Designing a nanobody against a YciI family protein

The target was a YciI family protein from Phyllobacteriaceae: MPKWADYVKESRERGSLAAEYFIVRSRPSAPPEKLKEVLPRHLDYQLKLQDAHKLVFAGPLSDESLEEMLGEGMMVYRATSEKEARALADADPMHAEGARSYTMRRWLINEGHIPNALRPLLDR

The starting nanobody, numbered sequentially along its chain, was: QVQLVESGGGLVQPGGSLRLSCAASGFTVSDTPMAWFRQAPGKEREGVSWLFSSDDFTTYVDSVKDRFTISRHNANNTVYLQMNMLKPEDTAIYYCAAAADSSDRRRTRPSYYWGQGTQVTVSS

Structure prediction before any mutation:
């Protein structure tokens, strides 16, 4: 199995976009009352991260049937290191106050339309 | 070898102030996400304040917002927590934390290096 860093290098050598991000998948780990209590602080945190250009995307995920929302959300972080990305997830009030737990993985974007957060507004 | 040494705790009256210091060695604080955590008797350790490395972005748990300020002084490799308008609810052992890479390749949770802690007691 190749190391992640080697795979990124090969992608760049092939001329892929090779843009590196972190995916955080977050699930409830407390009763709904706790989630409701923490939610305003979480939303404020998301706005702070967005303004600091650290949050690329955030939103809920459906379940695999595509028909239900079971509480899972996903965030995509822009961070300079794994340490930075984990600290960003840890500082989220939902995680810091025990309302949710999360997992993290790297995401290498090789193809696609560039999101507004990555695209300069110079070429309207 | 990474070391974190907290100091500046003590007994203080409600409404008072304390400044905690965390002297770091074995790494550079300006390159590492730093945090303060606290643990009150009978409670789980909780995050209080975070200072991120790339742009000095800071965030705080809501209960200390506008009362506590995290900062660093790079020349002496030290992180501070200025605590103003202290309340009895702030009574806890305060720990300095530095984000670390996990030695566990699974990387399911973040790792921190921890100091030994410094006691803060707010009592009349």

All structures and outcomes here were computed, not measured, with each effect judged by comparing predicted interfaces.

Candidate 1. Ser54Asp + Asp104Gly ranked higher than the starting design. In the binder's CDR2 loop, Ser54 had hydrogen-bonded to the target's Lys54 and Glu84. The aspartate gave up Lys54 but bonded to both the side chain and backbone of the target's Thr80, and kept a link to Glu84 through a backbone hydrogen bond. The binder's Ser53 gained a backbone bond to Glu84 too. These bonds plausibly outweighed the cost of putting two acids close together. In CDR3, Asp104 had made no lasting contact, and the glycine only grazed the target's Arg86. The credit could not be divided, and both swaps were carried forward.

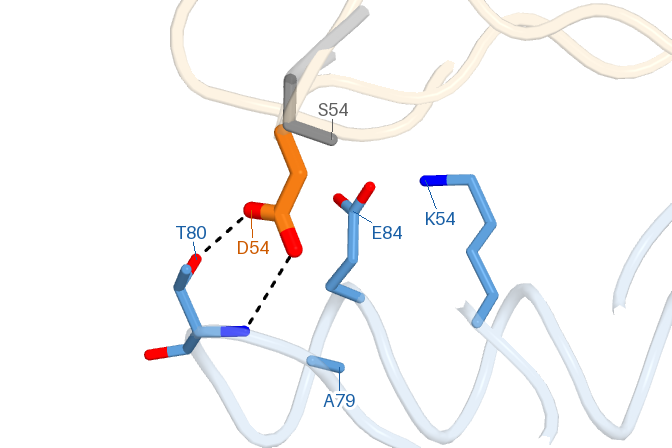
Ser54Asp beside the target's Lys54, Ala79, Thr80 and Glu84, with the old side chain in gray, the new one in orange and target residues in blue. Each close-up shows one of several predicted models, with close polar atoms joined by dashes; the text follows the consensus of the predictions, so the two can differ.

Candidate 2. Phe52Tyr + Phe57Arg ranked far lower than the best design so far, and no reliable complex was predicted. Both phenylalanines were in CDR2. Phe52 had rested against the target's Glu84, Ala87 and Leu88, and Phe57 against its Lys48, Leu49, Ala52 and Lys54. Tyrosine added a hydroxyl to a largely nonpolar contact, while arginine brought a positive charge toward two lysines. Either could have done the damage, and neither was kept.

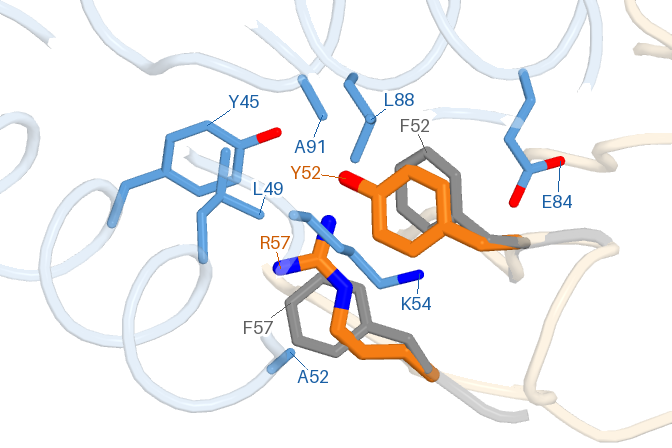
Phe52Tyr + Phe57Arg, overlaid on the earlier design's pose, near the target's Leu49, Ala52, Lys54, Glu84 and Leu88.

Candidate 3. With Asp54Asn alone, the design ranked lower. Of the aspartate's contacts with the target's Thr80 and Glu84, asparagine retained just one hydrogen bond to Thr80, and the binder's Phe52 also lost touch with Glu84. Removing a negative charge beside Glu84 might have looked helpful. But a carboxylate accepts hydrogen bonds on both oxygens, whereas an amide turns one of those sites into a donor, and that probably suited Thr80 less well. Asp54 stayed.

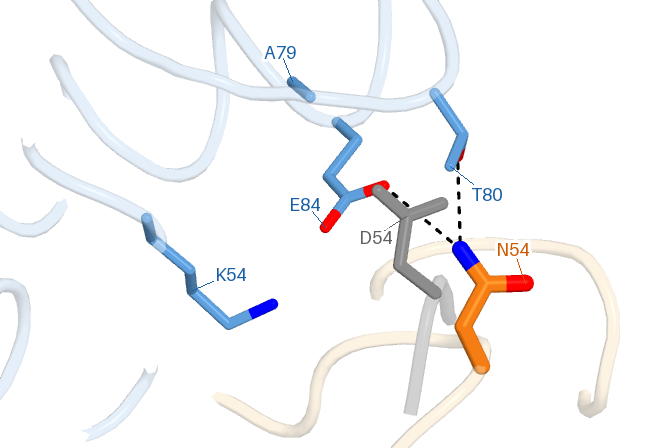
Asp54Asn next to the target's Lys54, Ala79, Thr80 and Glu84.

Candidate 4. Asp54Met + Asp101Ser + Tyr112Arg fell far lower in the ranking, with no dependable binding pose. Methionine could not reproduce the aspartate's side-chain hydrogen bonds to the target's Thr80. In CDR3, Asp101 had leaned on the target's Lys83, and Tyr112 had only brushed its Asp90. Losing the Thr80 bonds was a plausible cause, but three simultaneous swaps left that uncertain. All were discarded.

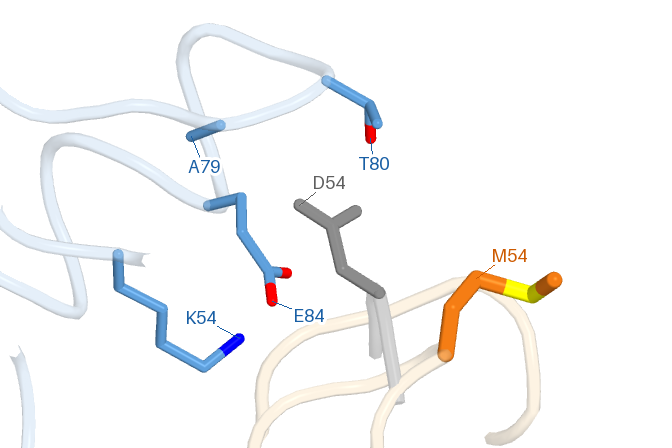
Asp54Met, superimposed on the earlier design's pose, with the target's Lys54, Ala79, Thr80 and Glu84.

Candidate 5. The single swap Phe57Gln ranked far lower, and the binder could no longer be placed with confidence. The phenyl ring had covered a patch formed by the target's Leu49, Ala52, Lys48 and Lys54. Lysine is charged at its tip, but its long hydrocarbon stem makes a good partner for a ring. A flexible, polar glutamine presumably could not cover that surface. This isolated position 57 as important to the predicted interface, and the swap was dropped.

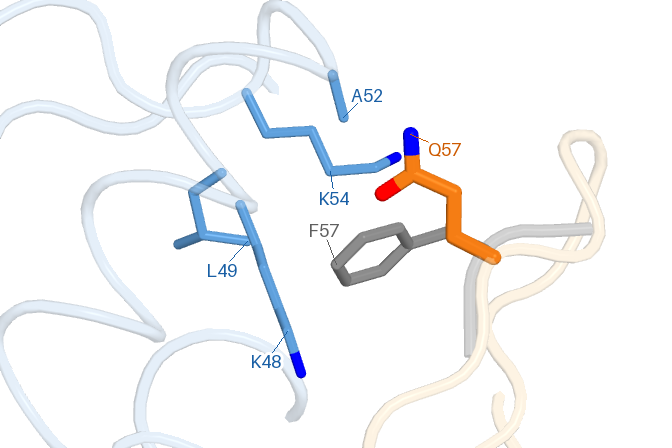
Phe57Gln, set onto the earlier design's pose, facing the target's Lys48, Leu49, Ala52 and Lys54.

Candidate 6. Ser53Pro also ranked far lower. This CDR2 serine had made two hydrogen bonds to the target's Glu84, one involving backbone, while proline made no persistent contact. The neighboring Asp54 lost its hold on the target's Thr80 as well. Proline has neither a hydroxyl nor a backbone NH, and it restricts the shape of a loop, so it probably both removed bonds and displaced its neighbor. The serine was retained.

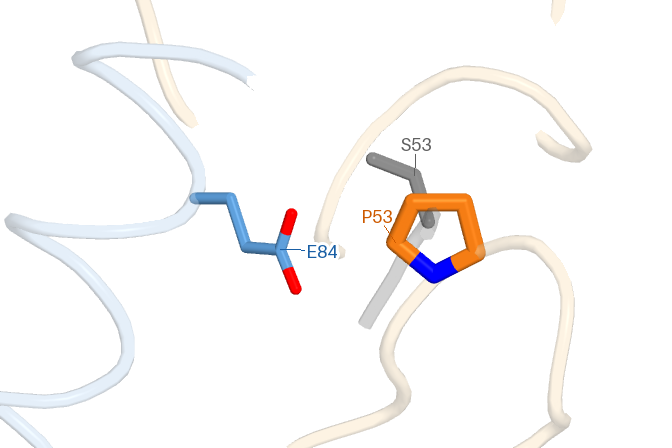
Ser53Pro beside the target's Glu84.

Candidate 7. Asp54Phe ranked far lower and gave no trustworthy complex. The aspartate had bonded to the target's Thr80, in the loop just before the helix carrying Glu84. A bulky ring with no hydrogen-bonding groups was probably a poor fit for that polar spot. Together with the asparagine result, this suggested that relieving the repulsion from Glu84 was not worth losing the bonds. Asp54 remained.

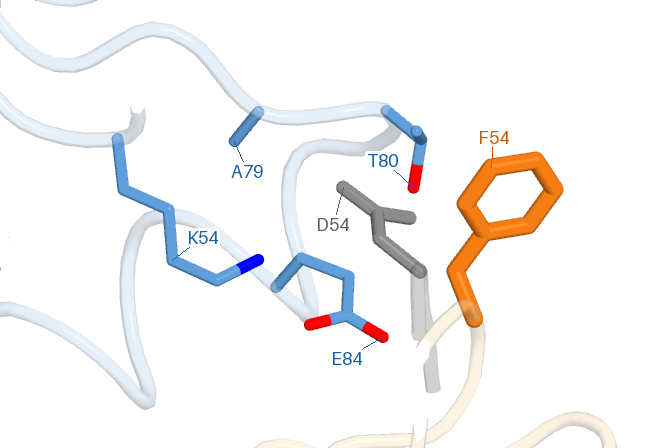
Asp54Phe among the target's Lys54, Ala79, Thr80 and Glu84.

Candidate 8. For Ser53Tyr + Ala100Pro, the ranking was far lower, with the binder's position left uncertain. Tyrosine has a hydroxyl, but carries it much farther out than serine does, so it was unlikely to recreate the bonding to the target's Glu84. In CDR3, Ala100 had scarcely met the target's Lys83, though proline could still have bent that loop. The two effects could not be separated, and both swaps were set aside.

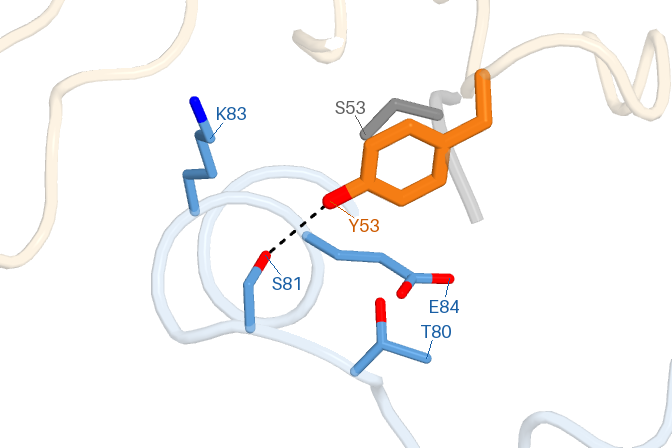
Ser53Tyr near the target's Thr80, Ser81, Lys83 and Glu84.

Candidate 9. Asp54Ser + Arg105Thr ranked lower. Back at position 54, serine made no stable contact, and the binder's Ser53 lost its backbone bond to the target's Glu84. Position 105 in CDR3 held no steady partner as either arginine or threonine. Because Gly104 was still present, this hinted that the aspartate had contributed to the first candidate's gain, although the second swap prevented a clean test. Neither was adopted.

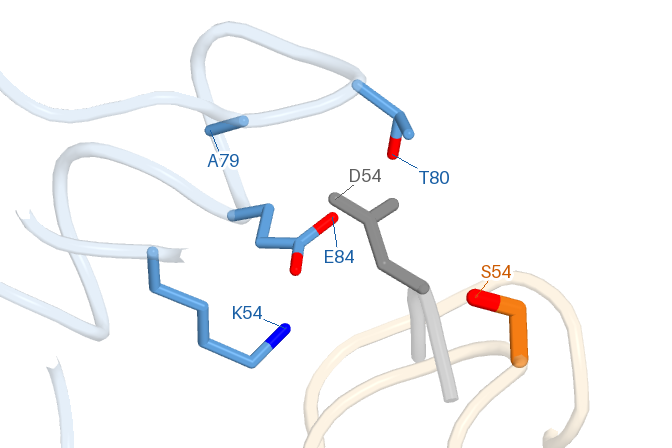
Asp54Ser with the target's Lys54, Ala79, Thr80 and Glu84.

Candidate 10. Three CDR3 swaps, Ala99Lys + Arg107Tyr + Pro110Gly, ranked far lower and produced no convincing pose. Ala99 had sat against the target's Lys83, where a lysine would add bulk and a repelling charge. Arg107 had lain along the target's Arg86 despite their shared charge. Pro110 had touched the target's Asp90, and glycine would strip away that surface while loosening the loop. Any of these might have mattered, and all were rejected.

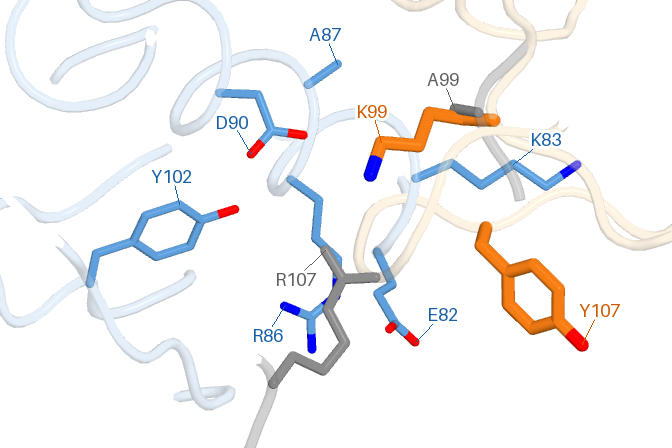
Ala99Lys + Arg107Tyr, laid over the earlier design's pose, near the target's Lys83, Arg86, Ala87, Asp90 and Tyr102.

Candidate 11. Trp50Tyr + Ser53Lys + Arg105Glu ranked far lower, again without a credible complex. In CDR2, Trp50 had pressed against the target's Ala91, and tyrosine offered a smaller ring. Lysine at 53 could in principle have paired with the target's Glu84, but was probably too long to replace serine's close hydrogen bonding. Arg105 had had no regular contact to lose. No single swap could be blamed, and the best design so far was unchanged.

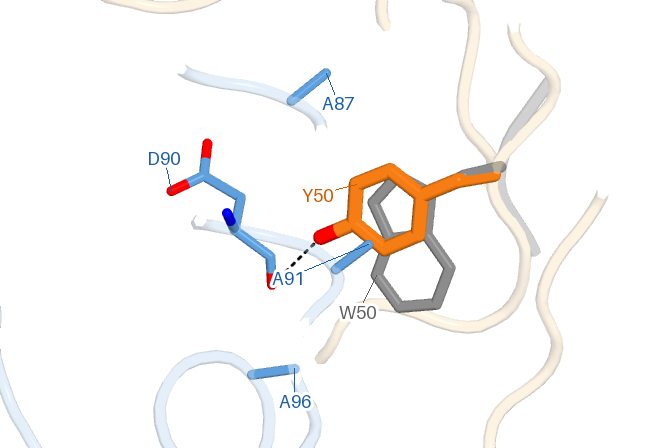
Trp50Tyr by the target's Ala87, Asp90, Ala91 and Ala96.

Candidate 12. Phe57Trp ranked higher. Tryptophan met the same target residues as phenylalanine: Lys48, Leu49, Ala52 and Lys54. Its larger ring system probably covered them more fully, which fitted the poor result with glutamine. In the binder's framework, Tyr60 gained a backbone hydrogen bond to the target's Lys48, and Lys65 no longer sat near that same positive charge. Farther off, the binder's Arg107 formed a backbone-to-backbone bond with the target's Tyr102, and Pro110 reached its Ala96. This became the best design so far.

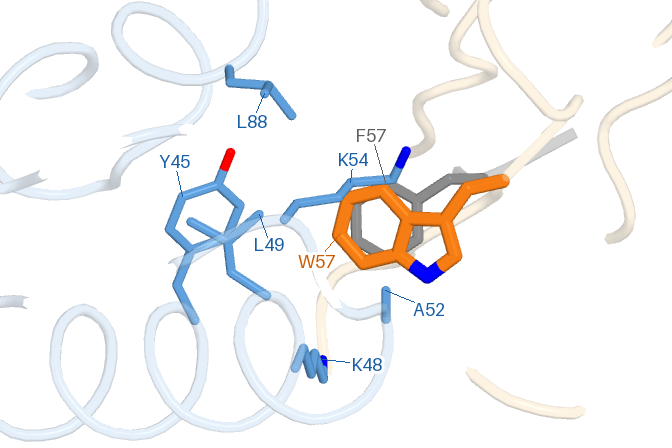
Phe57Trp against the target's Tyr45, Lys48, Leu49, Ala52, Lys54 and Leu88.

Candidate 13. Phe52Asp + Gly104Asn ranked far lower than the Trp57 design, and the prediction did not settle on a pose. Aspartate replaced the ring that had lain on the target's Ala87 and Leu88, and put a negative charge beside its Glu84. That seemed the likelier cause, since Gly104 had only skimmed the target's Arg86, but the loss of glycine's flexibility could not be excluded. Both swaps were dropped.

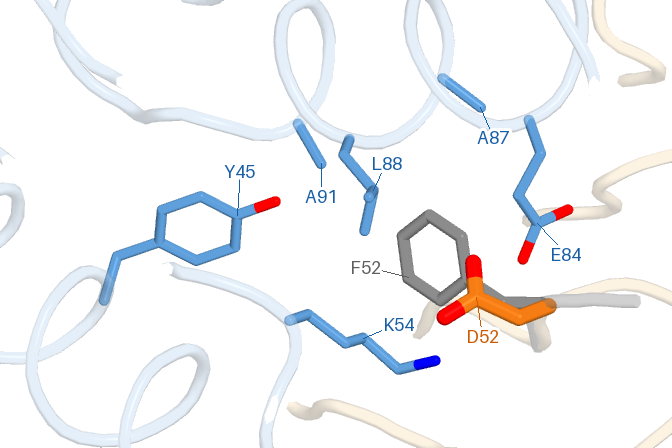
Phe52Asp, placed on the earlier design's pose, with the target's Glu84, Ala87, Leu88 and Ala91.

Candidate 14. The combination Thr32Trp + Arg106Asn + Arg107Trp ranked lower. In CDR1, tryptophan made fuller contact with the target's Lys83 than threonine had, and the binder's Asp101 gained a salt bridge to that lysine. However, Asn106 lost the arginine's contacts with the target's Arg27 and Thr103. Trp107 only grazed the target's Tyr102, without the earlier backbone bond or the contact with Arg86. The binder's Tyr60 also lost its bond to the target's Lys48. The losses apparently outweighed the gains, and nothing was kept.

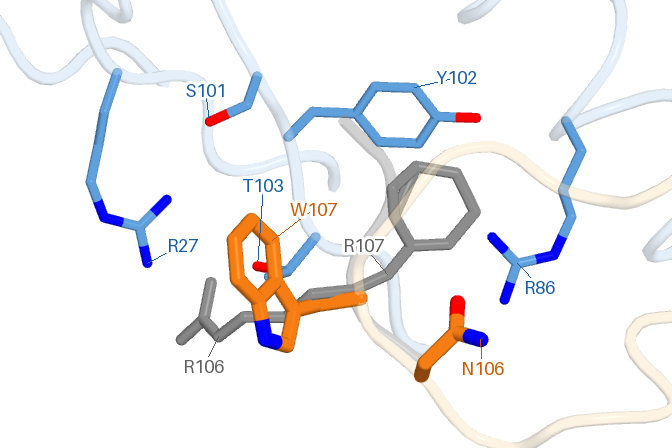
Arg106Asn + Arg107Trp near the target's Arg27, Arg86, Ser101, Tyr102 and Thr103.

Candidate 15. Trp57Phe + Arg105Thr + Arg107Tyr came out lower in the ranking. Phenylalanine touched the same four target residues, but the binder's Tyr60 lost its bond to the target's Lys48, and its Lys65 again approached that lysine. Thr105 gave up a faint contact with the target's Arg86. Tyr107 merely brushed the target's Thr103, replacing arginine's contacts with Arg86 and Tyr102. Undoing the tryptophan probably explained part of the drop, and the CDR3 swaps may have added to it. All three were left behind.

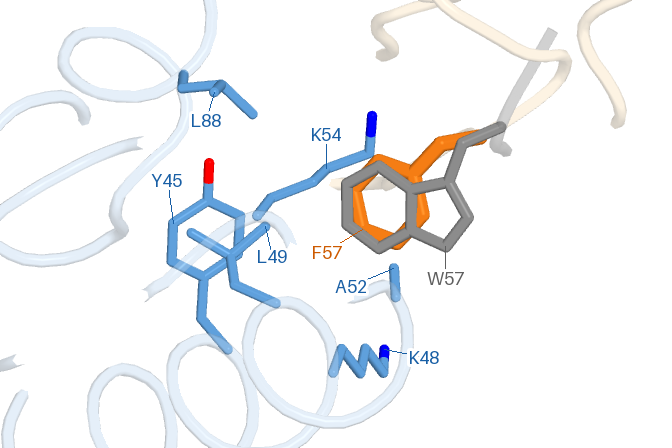
Trp57Phe at the target's Tyr45, Lys48, Leu49, Ala52, Lys54 and Leu88.

Candidate 16. Ala100Asp + Ser103Glu + Arg106Val, all in CDR3, ranked higher. The new side chains did little to explain why: Asp100 only just reached the target's Lys83, Glu103 lay near the similarly charged Glu82, and Val106 had no lasting contact. Removing Arg106 did take a positive charge away from the target's Arg27, but so had the lower-ranking candidate 14. Elsewhere, the binder's Asp31 and Thr32 gained hydrogen bonds to the target's Lys83, and Thr108 took over from Arg107 in backbone pairing with the target's Tyr102. The benefit may therefore have come from a shift in the loops. The three swaps were kept together.

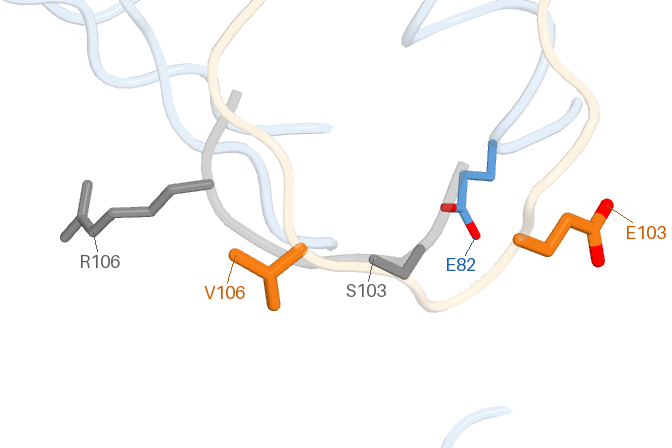
Ser103Glu + Arg106Val with the target's Glu82, the old binder overlaid on the new pose.

Candidate 16 was the best design overall. It carried Ser54Asp + Phe57Trp + Ala100Asp + Ser103Glu + Asp104Gly + Arg106Val, ranked far higher than the start, and had a confidently predicted interface.

Its sequence was: QVQLVESGGGLVQPGGSLRLSCAASGFTVSDTPMAWFRQAPGKEREGVSWLFSDDDWTTYVDSVKDRFTISRHNANNTVYLQMNMLKPEDTAIYYCAAADDSEGRVRTRPSYYWGQGTQVTVSS

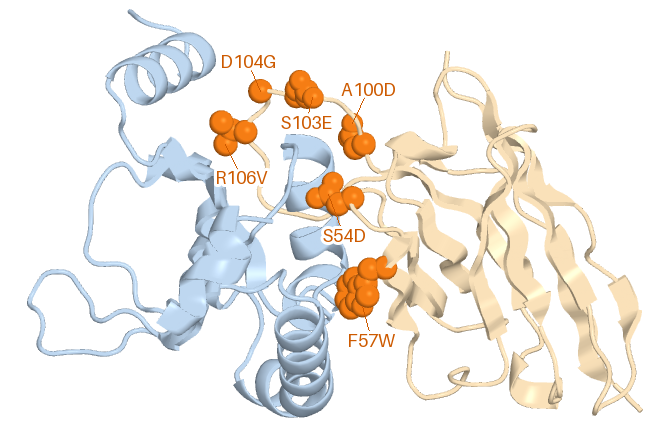
The whole final complex, with the target in pale blue, the binder in pale orange and side chains that differ from the start as orange spheres.

For this target, the predictions favored a binder anchored by CDR2, where the clearest evidence lay. Position 57 called for a large aromatic side chain over the target's Lys48, Leu49, Ala52 and Lys54, with tryptophan ahead of phenylalanine. Position 54 did best with aspartate bonded to the target's Thr80, and position 53 with serine bonded to its Glu84. The best design also kept Phe52 against the target's Ala87 and Leu88 and Trp50 against its Ala91, though neither was tested alone, and an untested salt bridge from Asp55 to the target's Lys54.

Support came from CDR1 hydrogen bonds to the target's Lys83 and from CDR3, where Arg107 met the target's Arg86 and Asp90, Thr108 paired with its Tyr102, and Pro110 lay against its Asp90 and His95. Individual preferences there were less certain, because CDR3 swaps always came in groups. The predictions argued against a polar replacement at 57, proline at 53, and an amide or a bulky nonpolar side chain at 54. More tentatively, they disfavored large residues at 53, polar or charged ones at 52, and aromatics at 107. Nearby like charges were tolerable in the modelled complex when good hydrogen bonds came with them.